Researcher: An arginine sticks out from a loop of my target, a bacterial 4Fe-4S ferredoxin-type domain-containing protein, and meets both chains of an antibody Fv.

The target is: MTDQNPKPDVSEEKPEKAEVKNEPKAKYQYDGKTPPLNIFLHWCKACNICIAFCPHKVLEPDRDGKPILVHPEKCTQCAMCWLHCPDFAITSNYK

The starting Fv, numbered sequentially along each chain, is: VH: QVQLVQSGAEVKKPGASVKVSCKGSGYNLKYRYIHWVRQAPGQRLEWIGEIFAAYGKTKYNQKFKGRVTLTVDISASTAYMELSSLRSEDTAVYYCARDLERRTPDIWGQGTLVTVSS VL: DVVMTQSPLSLPVTPGEPASISCRSSQSYVSSDGKNYLNWYLQKPGQSPQLLIYGVSNRASGVPDRFSGSGSGTDFTLKISRVEAEDVGVYYCMQSDRDSTTFGQGTKVEIK

Folding the sequences together gives this model.
């Protein structure tokens, strides 16, 4: 009953694990004109995933539960919203 | 400082239209809801509708059945409410308001009295 | 159609005493983000409404801590722990749901 071993520990990895390395947040700066995201509302099924996953609360639900950009200046292009959208309704405008 | 300044009082005859303006300063109008609410004398507040400026996306109270149109001129930082086919019961003070977040009007204009009389 | 019902409609109060205003909605609403869009406003005589409480219980900026909101489901309450002379006016609750935004009838608070 006492053998929880194993922690095959050094399965490791790069230290900070879990981090998405290909999105350097600090490089993107909102220019006040181009929205950081495109949201194709027609494709969206209002699942709330993008709103819940945005770490900076860039998105809020409209009355149909679909995301709208309310704080474009807080977007860091972290990709959480568009990578997790099951309807492919969100794309980045960062070129 | 965030402010909303509305156009002046109007007197109209039944059947006419009125267009009330709401000019904002101190914030980016583009990514906010602007709400419109009216209050007839001695009555409760009544929501007319809202517009999200960046998308031109509107929602209207069904009571007005296509008599109301909300628009925004983003470059002028000004929202407009046009109400047509006016009736005497449309006499009210009309307010615009910006949301704090999520459909929460927090900064209100000073109100515009619209009087409809024959 | 949502109906918001406030009680009482008239509330004479003595300065320094607590006050409580009830708001009941005819339908419970929780948005897809898990939040309830239930707000409280004060309209002082001759003025535009001012936001006191949003999202059931959050005080708006600059609102004194003697104001508090609570509730869930269809029943909500605004409390003023010690009424002051500047608190007179008409208090409105408001709920936004999927189709509309609806205000209560108002509760007139007066000093007496």
């Amino acid at each position: 009953m006492t053998d929880q071993n194993p922690k095959p520990d050094v399965s490791e990895e790069k230290p900070e694990k879990a981090e998405v390395k290909n999105e350097p947040k600090a490089k993107y700066q909102y220019d006040g004109k181009t929205p950081p995201l495109n949201i194709f509302l027609h494709w969206c099924k209002a699942c709330n995933i993008c709103i819940a996953f945005c770490p900076h609360k860039v998105l809020e639900p409209d009355r149909d539960g679909k995301p709208i950009l309310v704080h474009p200046e807080k977007c860091t292009q972290c990709a959480m919203c568009w990578l997790h959208c099951p309807d492919f309704a969100i794309t980045s405008n960062y070129k | 400082q965030v402010q909303l300044v509305q156009s002046g009082a109007e007197v109209k005859k039944p059947g006419a239209s009125v267009k009330v303006s709401c000019k904002g300063s101190g914030y980016n109008l583009k990514y906010r809801y602007i709400h419109w609410v009216r209050q007839a004398p001695g009555q409760r507040l009544e929501w007319i509708g809202e517009i999200f400026a960046a998308y031109g996306k509107t929602k209207y109270n069904q009571k007005f059945k296509g008599r109301v149109t909300l628009t925004v001129d983003i470059s002028a930082s000004t929202a407009y409410m046009e109400l047509s086919s006016l009736r005497s019961e449309d006499t009210a003070v009309y307010y615009c308001a910006r949301d704090l977040e999520r459909r929460t009007p927090d900064i209100w204009g000073q109100g515009t009295l619209v009087t409809v009389s024959s | 159609d949502v109906v918001m019902t406030q009680s009482p409609l008239s509330l004479p109060v003595t300065p320094g005493e607590p006050a409580s205003i009830s708001c009941r909605s005819s339908q419970s609403y929780v948005s897809s983000d898990g939040k309830n869009y239930l707000n409280w406003y004060l309209q002082k005589p001759g003025q535009s409404p001012q936001l006191l409480i949003y999202g059931v219980s959050n005080r708006a900026s600059g609102v004194p801590d003697r104001f508090s909101g609570s509730g869930s489901g269809t029943d909500f309450t605004l409390k003023i722990s010690r009424v002051e002379a500047e608190d007179v006016g008409v208090y409105y609750c408001m709920q936004s749901d999927r189709d509309s935004t609806t205000f209560g009838q108002g509760t007139k608070v007066e000093i007496k």

Modeller: That is target R63, flanked by acidic D62 and D64. Every structure and binding effect here is a computer prediction, not a measurement.

Researcher: Heavy Y31 rests on target L69, V70 and P72, and heavy Y55 on I68, with a hydrogen bond to the L69 backbone. Light S32 grazes target P61 and G65, and light R98 pairs with D64. Would heavy Y31I and Y55L with light S32N and R98K hurt binding?

Modeller: Yes, they're predicted to hurt badly. No reliable pose emerges. Losing two aromatic rings may be responsible, but the edits can't be separated.

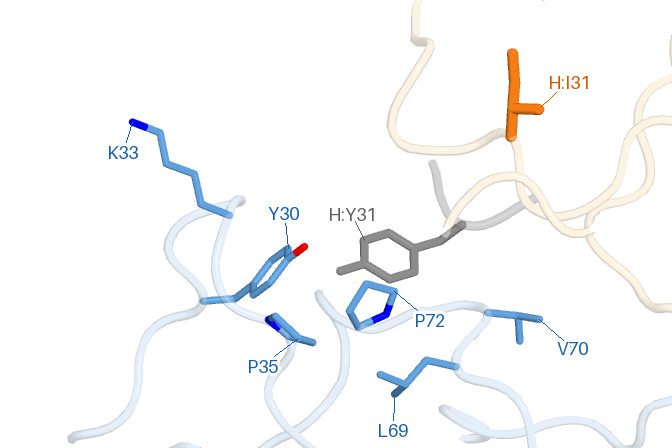
Heavy Y31I is overlaid near target L69, V70 and P72, with the old side chain gray, the new orange and target residues blue. These views use one predicted model apiece and draw its polar contacts as dashes; the text counts only contacts that most of the models share.

Researcher: Heavy Y33 lies against target I68. Does a mutant combining heavy Y33T and Y31V with light S32E bind more tightly than the running best?

Modeller: No, predicted binding is far weaker, and its placement is uncertain. Small branched side chains probably can't cover the hydrophobic surface those tyrosines reach.

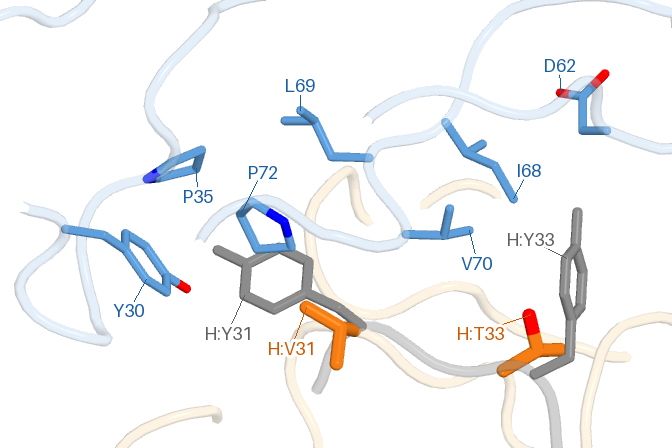
Heavy Y31V and Y33T appear with target I68, L69, V70 and P72.

Researcher: Heavy E50 forms a salt bridge with target R63, while heavy E101 sits near the like-charged target E60. Are heavy E50D, Y55M and E101N with light S32T going to make binding worse?

Modeller: Yes, worse in the model. The shorter aspartate might reach target R63 poorly, though there is no dependable structure to check.

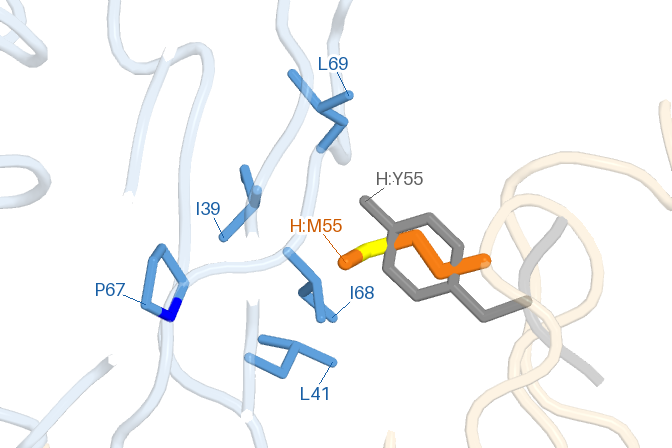
Heavy Y55M is shown with target I39, L41 and I68.

Researcher: Light Y29 has no steady contact, and light S96 brushes target R63. Any benefit from light Y29F and S96G with heavy Y55D?

Modeller: None, the set is a predicted liability. The pose is unresolved, but a carboxylate beside the hydrophobic target I68 could be costly.

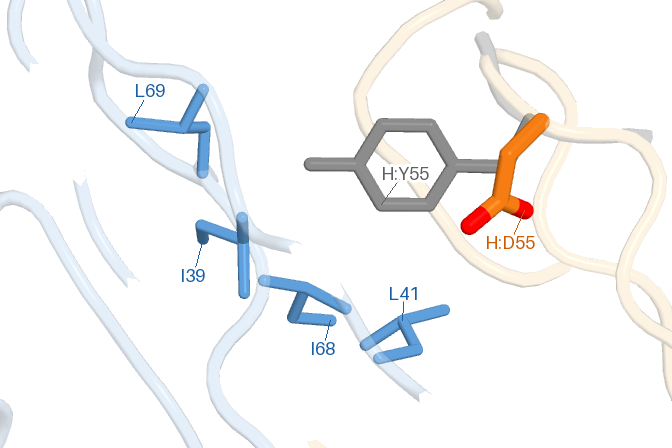
Heavy Y55D is shown with target L41, I68 and L69.

Researcher: Heavy R103 presses against target R63, positive against positive. Is heavy R103N something I'd regret ordering?

Modeller: Not really, predicted binding is about unchanged. Asparagine hydrogen-bonds to target R63, so better electrostatics may just offset lost packing. The edit isn't kept.

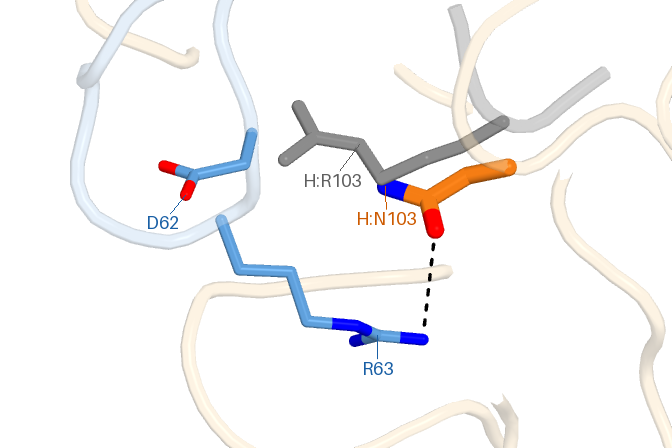
Heavy R103N appears beside target D62 and R63.

Researcher: Light D97 bonds to target R63 through its own backbone, and light S31 has no steady partner. Would light D97T and S31G with heavy Y55N and E101I hurt?

Modeller: No, likely no real effect. Light T97 keeps the backbone bond, which needs no particular side chain. Heavy N55 only skims target L41 and I68, heavy I101 makes no lasting contact, and heavy K59 gains a salt bridge to target D64. Improved charge matching may compensate for the missing ring. The starting design remains the running best.

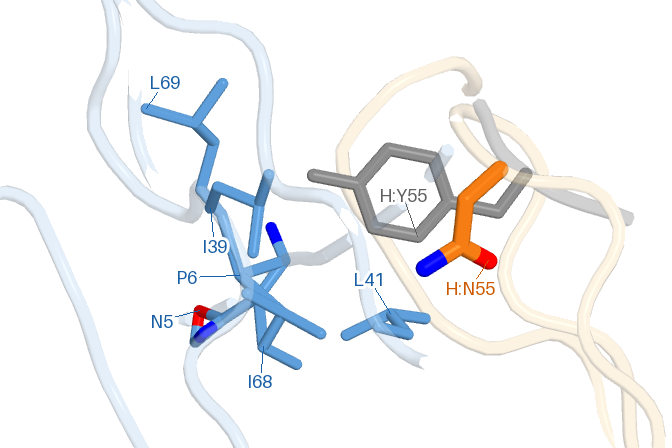
Heavy Y55N is shown with target I39, L41 and I68.

Researcher: Heavy R102 lies over target E60 and P61, its backbone bonding to E60. Does heavy R102F with heavy Y31L and Y33S bind more tightly?

Modeller: No, computed binding is much weaker, with no trustworthy pose. Removing both CDR-H1 tyrosines is again a plausible cause.

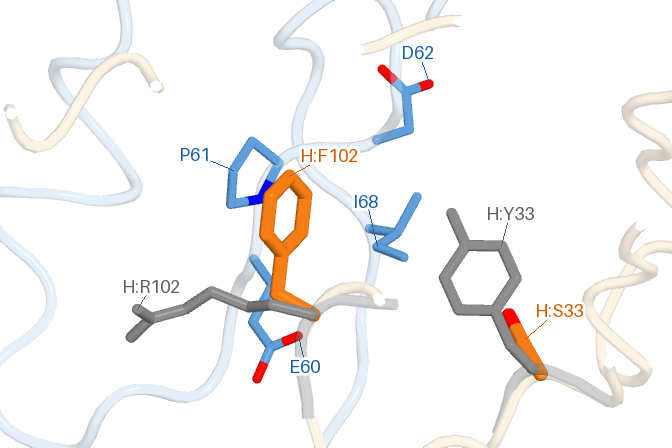
Heavy R102F and Y33S are overlaid near target E60, P61, D62 and I68.

Researcher: Heavy R32 grazes target V70 and H71, and light D33 leans on P61. Is a mutant with heavy R32T, Y55F and R103Y plus light D33L going to bind worse?

Modeller: Yes, far worse by prediction. The complex is too uncertain for contacts to explain why.

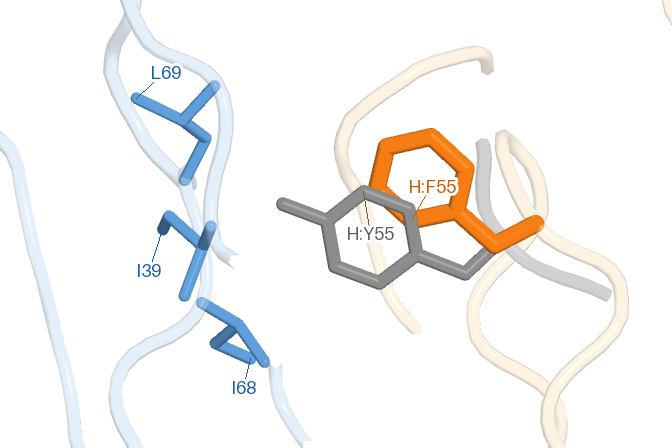
Heavy Y55F is overlaid near target I39, I68 and L69.

Researcher: Heavy F52 sits on target I68 and V70. Any benefit from heavy F52Y, together with heavy E101Y and R103N at the two like-charge pairs?

Modeller: Yes, a large predicted benefit, and this becomes the running best. Heavy Y52 stays on target I68 and hydrogen-bonds to the L69 backbone. Heavy Y101 lies against target E60, heavy N103 against R63, and heavy Y33 gains a bond to D62. The heavy R102 backbone bond and light D33 contact go. Since heavy R103N alone is neutral, the added hydroxyl or the relieved repulsion at target E60 probably matters, though neither is isolated.

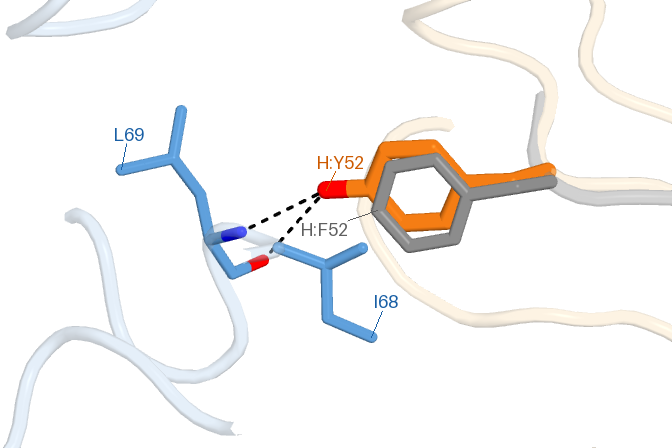
Heavy F52Y is overlaid beside target I68 and L69.

Researcher: Heavy K57 now touches target L41 and forms salt bridges with D62 and D64. Would I regret ordering heavy K57H?

Modeller: Probably, as modelled binding gets much worse. Histidine scarcely reaches target D64, and both bridges vanish. This acidic pair seems to need lysine's length and positive charge.

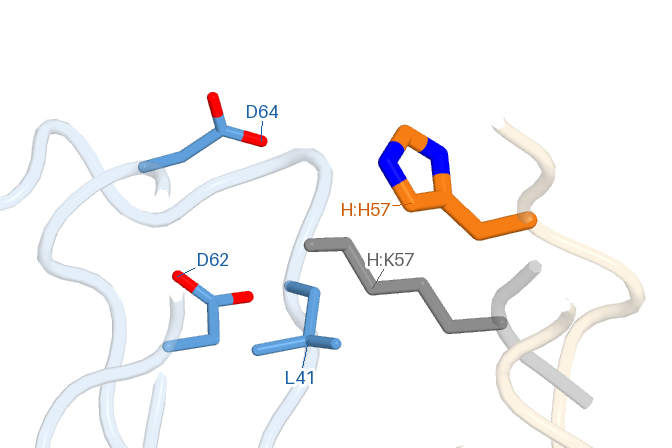
Heavy K57H appears with target L41, D62 and D64.

Researcher: Heavy K30 skims target K33 and P35, heavy R32 bonds to the V70 backbone, and heavy E50 still pairs with R63. Heavy Y55 covers target I39, L41 and I68. Would heavy K30R, R32N, E50W and Y55M hurt?

Modeller: Yes, they're expected to hurt severely. No convincing pose remains. Replacing a charge partner of target R63 with bulky tryptophan is one suspect among several.

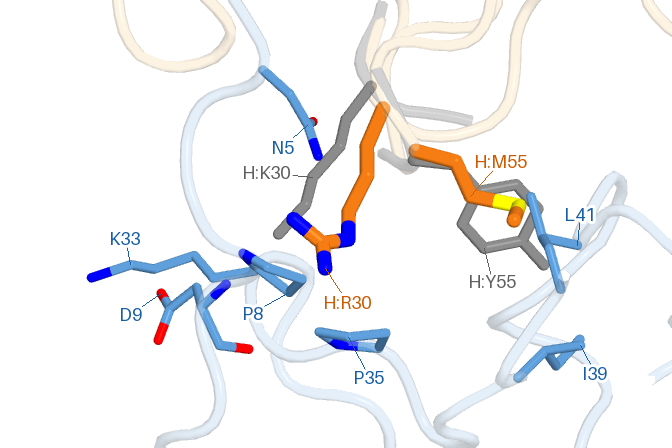
Heavy Y55M and K30R are overlaid near target K33, P35, I39 and L41.

Researcher: Heavy K59 lies along target R63 and pairs with D64, while light R98 brushes both. Light T101 and the light S100 backbone bond to target R63. Does heavy K59D with light R98K, S100G and T101D bind more tightly?

Modeller: No, predicted binding is far weaker. Light D101 gains a salt bridge to target R63, but light G100 loses its bond, and heavy D59 loses the bridge to D64. Placing an acid near that acidic residue may outweigh the gain.

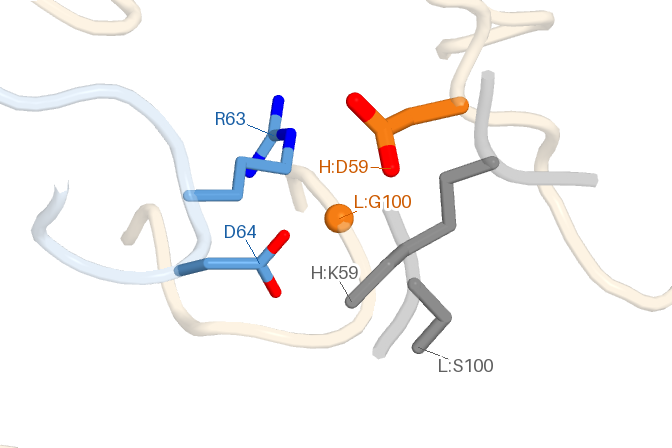
Heavy K59D and light S100G appear with target R63 and D64.

Researcher: Heavy Y31 currently covers target P35, L69 and P72 and bonds to the K33 backbone. Is heavy Y31V alone going to bind worse?

Modeller: Yes, much worse in the model. Valine keeps target P35 and L69 but loses P72 and the hydrogen bond, and the pose shifts. Hydrophobicity apparently isn't enough without tyrosine's reach and hydroxyl, consistent with the earlier isoleucine and leucine mutants.

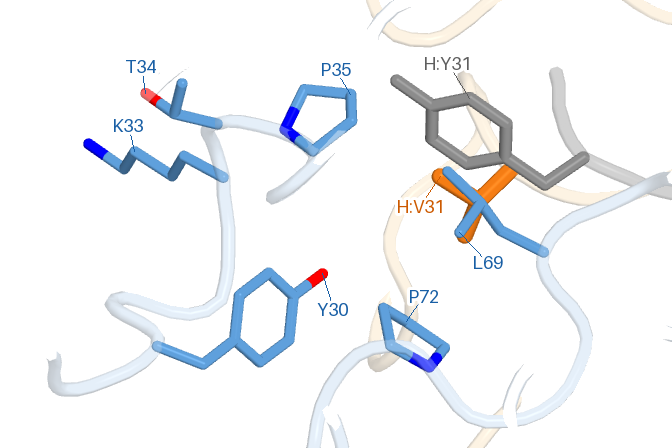
Heavy Y31V is shown with target K33, P35, L69 and P72.

Researcher: Heavy D106 has no steady contact with the target. Any benefit from heavy D106A?

Modeller: Yes, a predicted benefit, so it joins the running best. Alanine makes no contact either, so the effect looks indirect. Heavy R32 replaces heavy R102 as the salt-bridge partner of target E60, heavy Y101 reaches P61, and heavy N103 reaches D62. Removing the charge may let CDR-H3 settle differently.

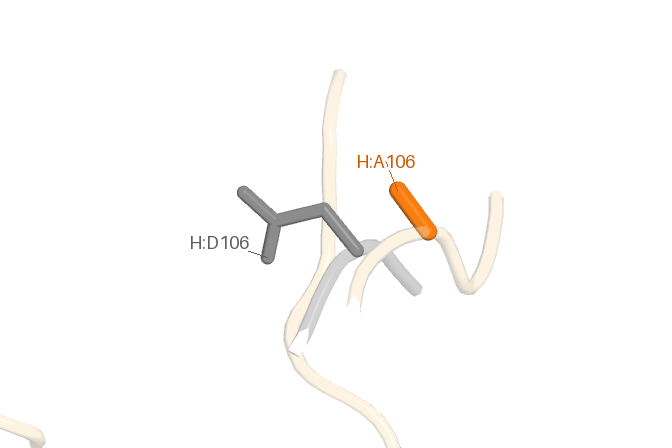
Heavy D106A is shown with no target residue close enough to draw.

Researcher: Heavy K30 now bonds to the target K33 backbone and light T101 to R63, while light V56 has no steady contact. Would I regret ordering heavy K30R with light V56A and T101D?

Modeller: Probably, since computed binding falls sharply. Light D101 pairs with target R63, but heavy R30 loses its hold, the pose moves, and heavy Y31 leaves target L69 and P72. Disturbing CDR-H1 is the likely cost, though no single edit can be blamed.

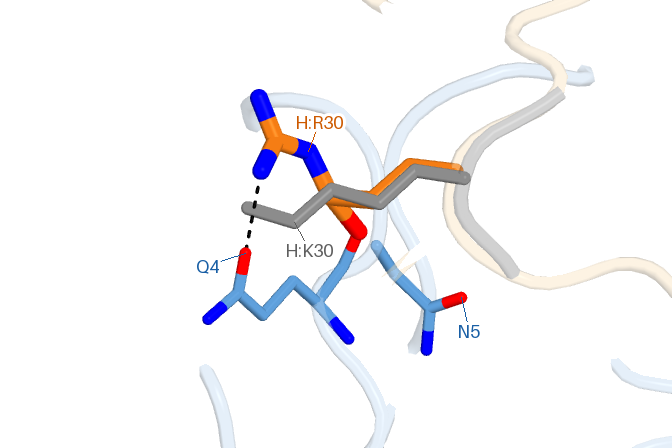
Heavy K30R is overlaid near target Q4 and N5.

Researcher: Heavy Y33 and Y52 both touch target I68, bonding to D62 and the L69 backbone respectively. Heavy K59 pairs with target D64, and heavy Y101 covers E60 and P61. Would heavy Y33F, Y52R, K59E and Y101S hurt?

Modeller: Yes, the predicted harm is large. Without a credible pose, I can only suspect the lost tyrosine contacts and the reversed charge beside target D64.

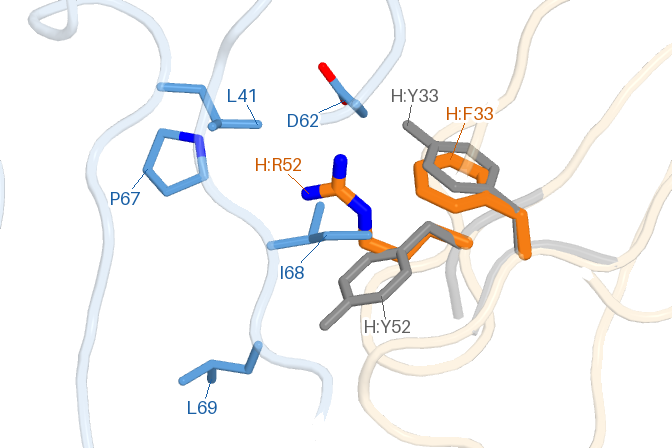
Heavy Y52R and Y33F are overlaid near target D62, I68 and L69.

Researcher: Heavy L29 and A54 lack steady contacts, light S96 brushes target R63, and light T101 bonds to it. Does a mutant with heavy L29I and A54L plus light S96A and T101D bind more tightly than the running best?

Modeller: Yes, it's predicted to bind more tightly, and all four edits stay. Heavy L54 reaches target P35 and light D101 forms a salt bridge with R63, although light D99 now sits near the like-charged D64. Heavy I29 and light A96 add no contacts. The new packing and charge pair may both help, but light T101D also appears in two much poorer mutants, so it guarantees nothing.

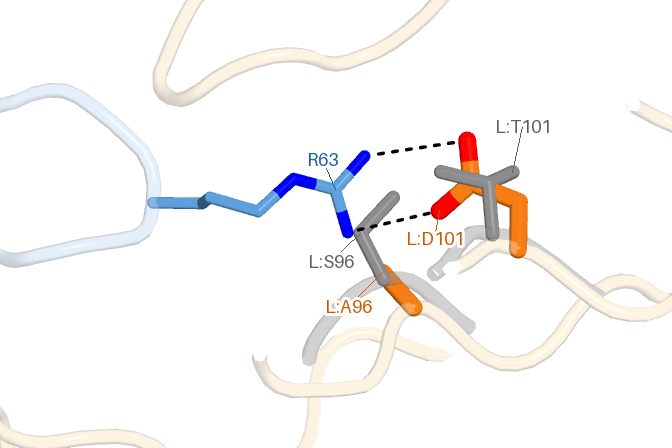
Light T101D and S96A appear beside target R63.

Researcher: Which design is best overall?

Modeller: That one, with far better predicted binding than the start. It carries heavy L29I, F52Y, A54L, E101Y, R103N and D106A, plus light S96A and T101D.

Its sequence is: VH: QVQLVQSGAEVKKPGASVKVSCKGSGYNIKYRYIHWVRQAPGQRLEWIGEIYALYGKTKYNQKFKGRVTLTVDISASTAYMELSSLRSEDTAVYYCARDLYRNTPAIWGQGTLVTVSS VL: DVVMTQSPLSLPVTPGEPASISCRSSQSYVSSDGKNYLNWYLQKPGQSPQLLIYGVSNRASGVPDRFSGSGSGTDFTLKISRVEAEDVGVYYCMQADRDSDTFGQGTKVEIK

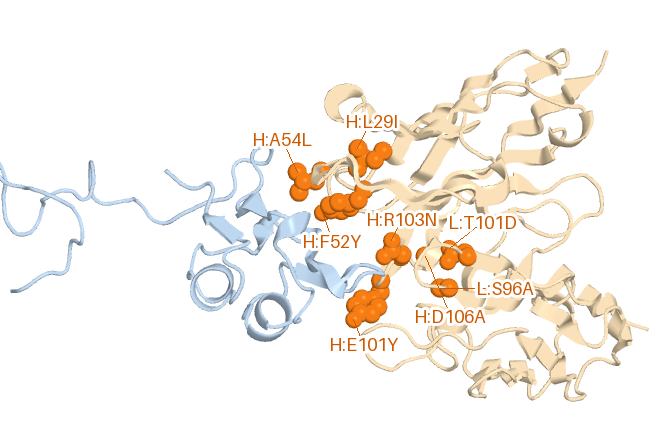
The whole final complex shows the target pale blue, the binder pale orange and the changed side chains as orange spheres.

Researcher: So what does this target want from a binder?

Modeller: The predictions favor tyrosines at heavy 31, 33 and 52, which combine hydrogen bonds with coverage of target P35, I68, L69 and P72. Leucine at heavy 54 and tyrosine at heavy 55 extend that surface, though one mutant tolerates asparagine at 55.

They also favor matched charges: lysines at heavy 57 and 59 for target D62 and D64, arginine at heavy 32 for E60, and acids at heavy 50 and light 101 for R63, supported by CDR-L3 backbone bonds. The best design has uncharged residues at heavy 101, 103 and 106.

Avoid shrinking heavy Y31, giving up the heavy K57 salt bridges or, on less direct evidence, putting an acid at heavy 59.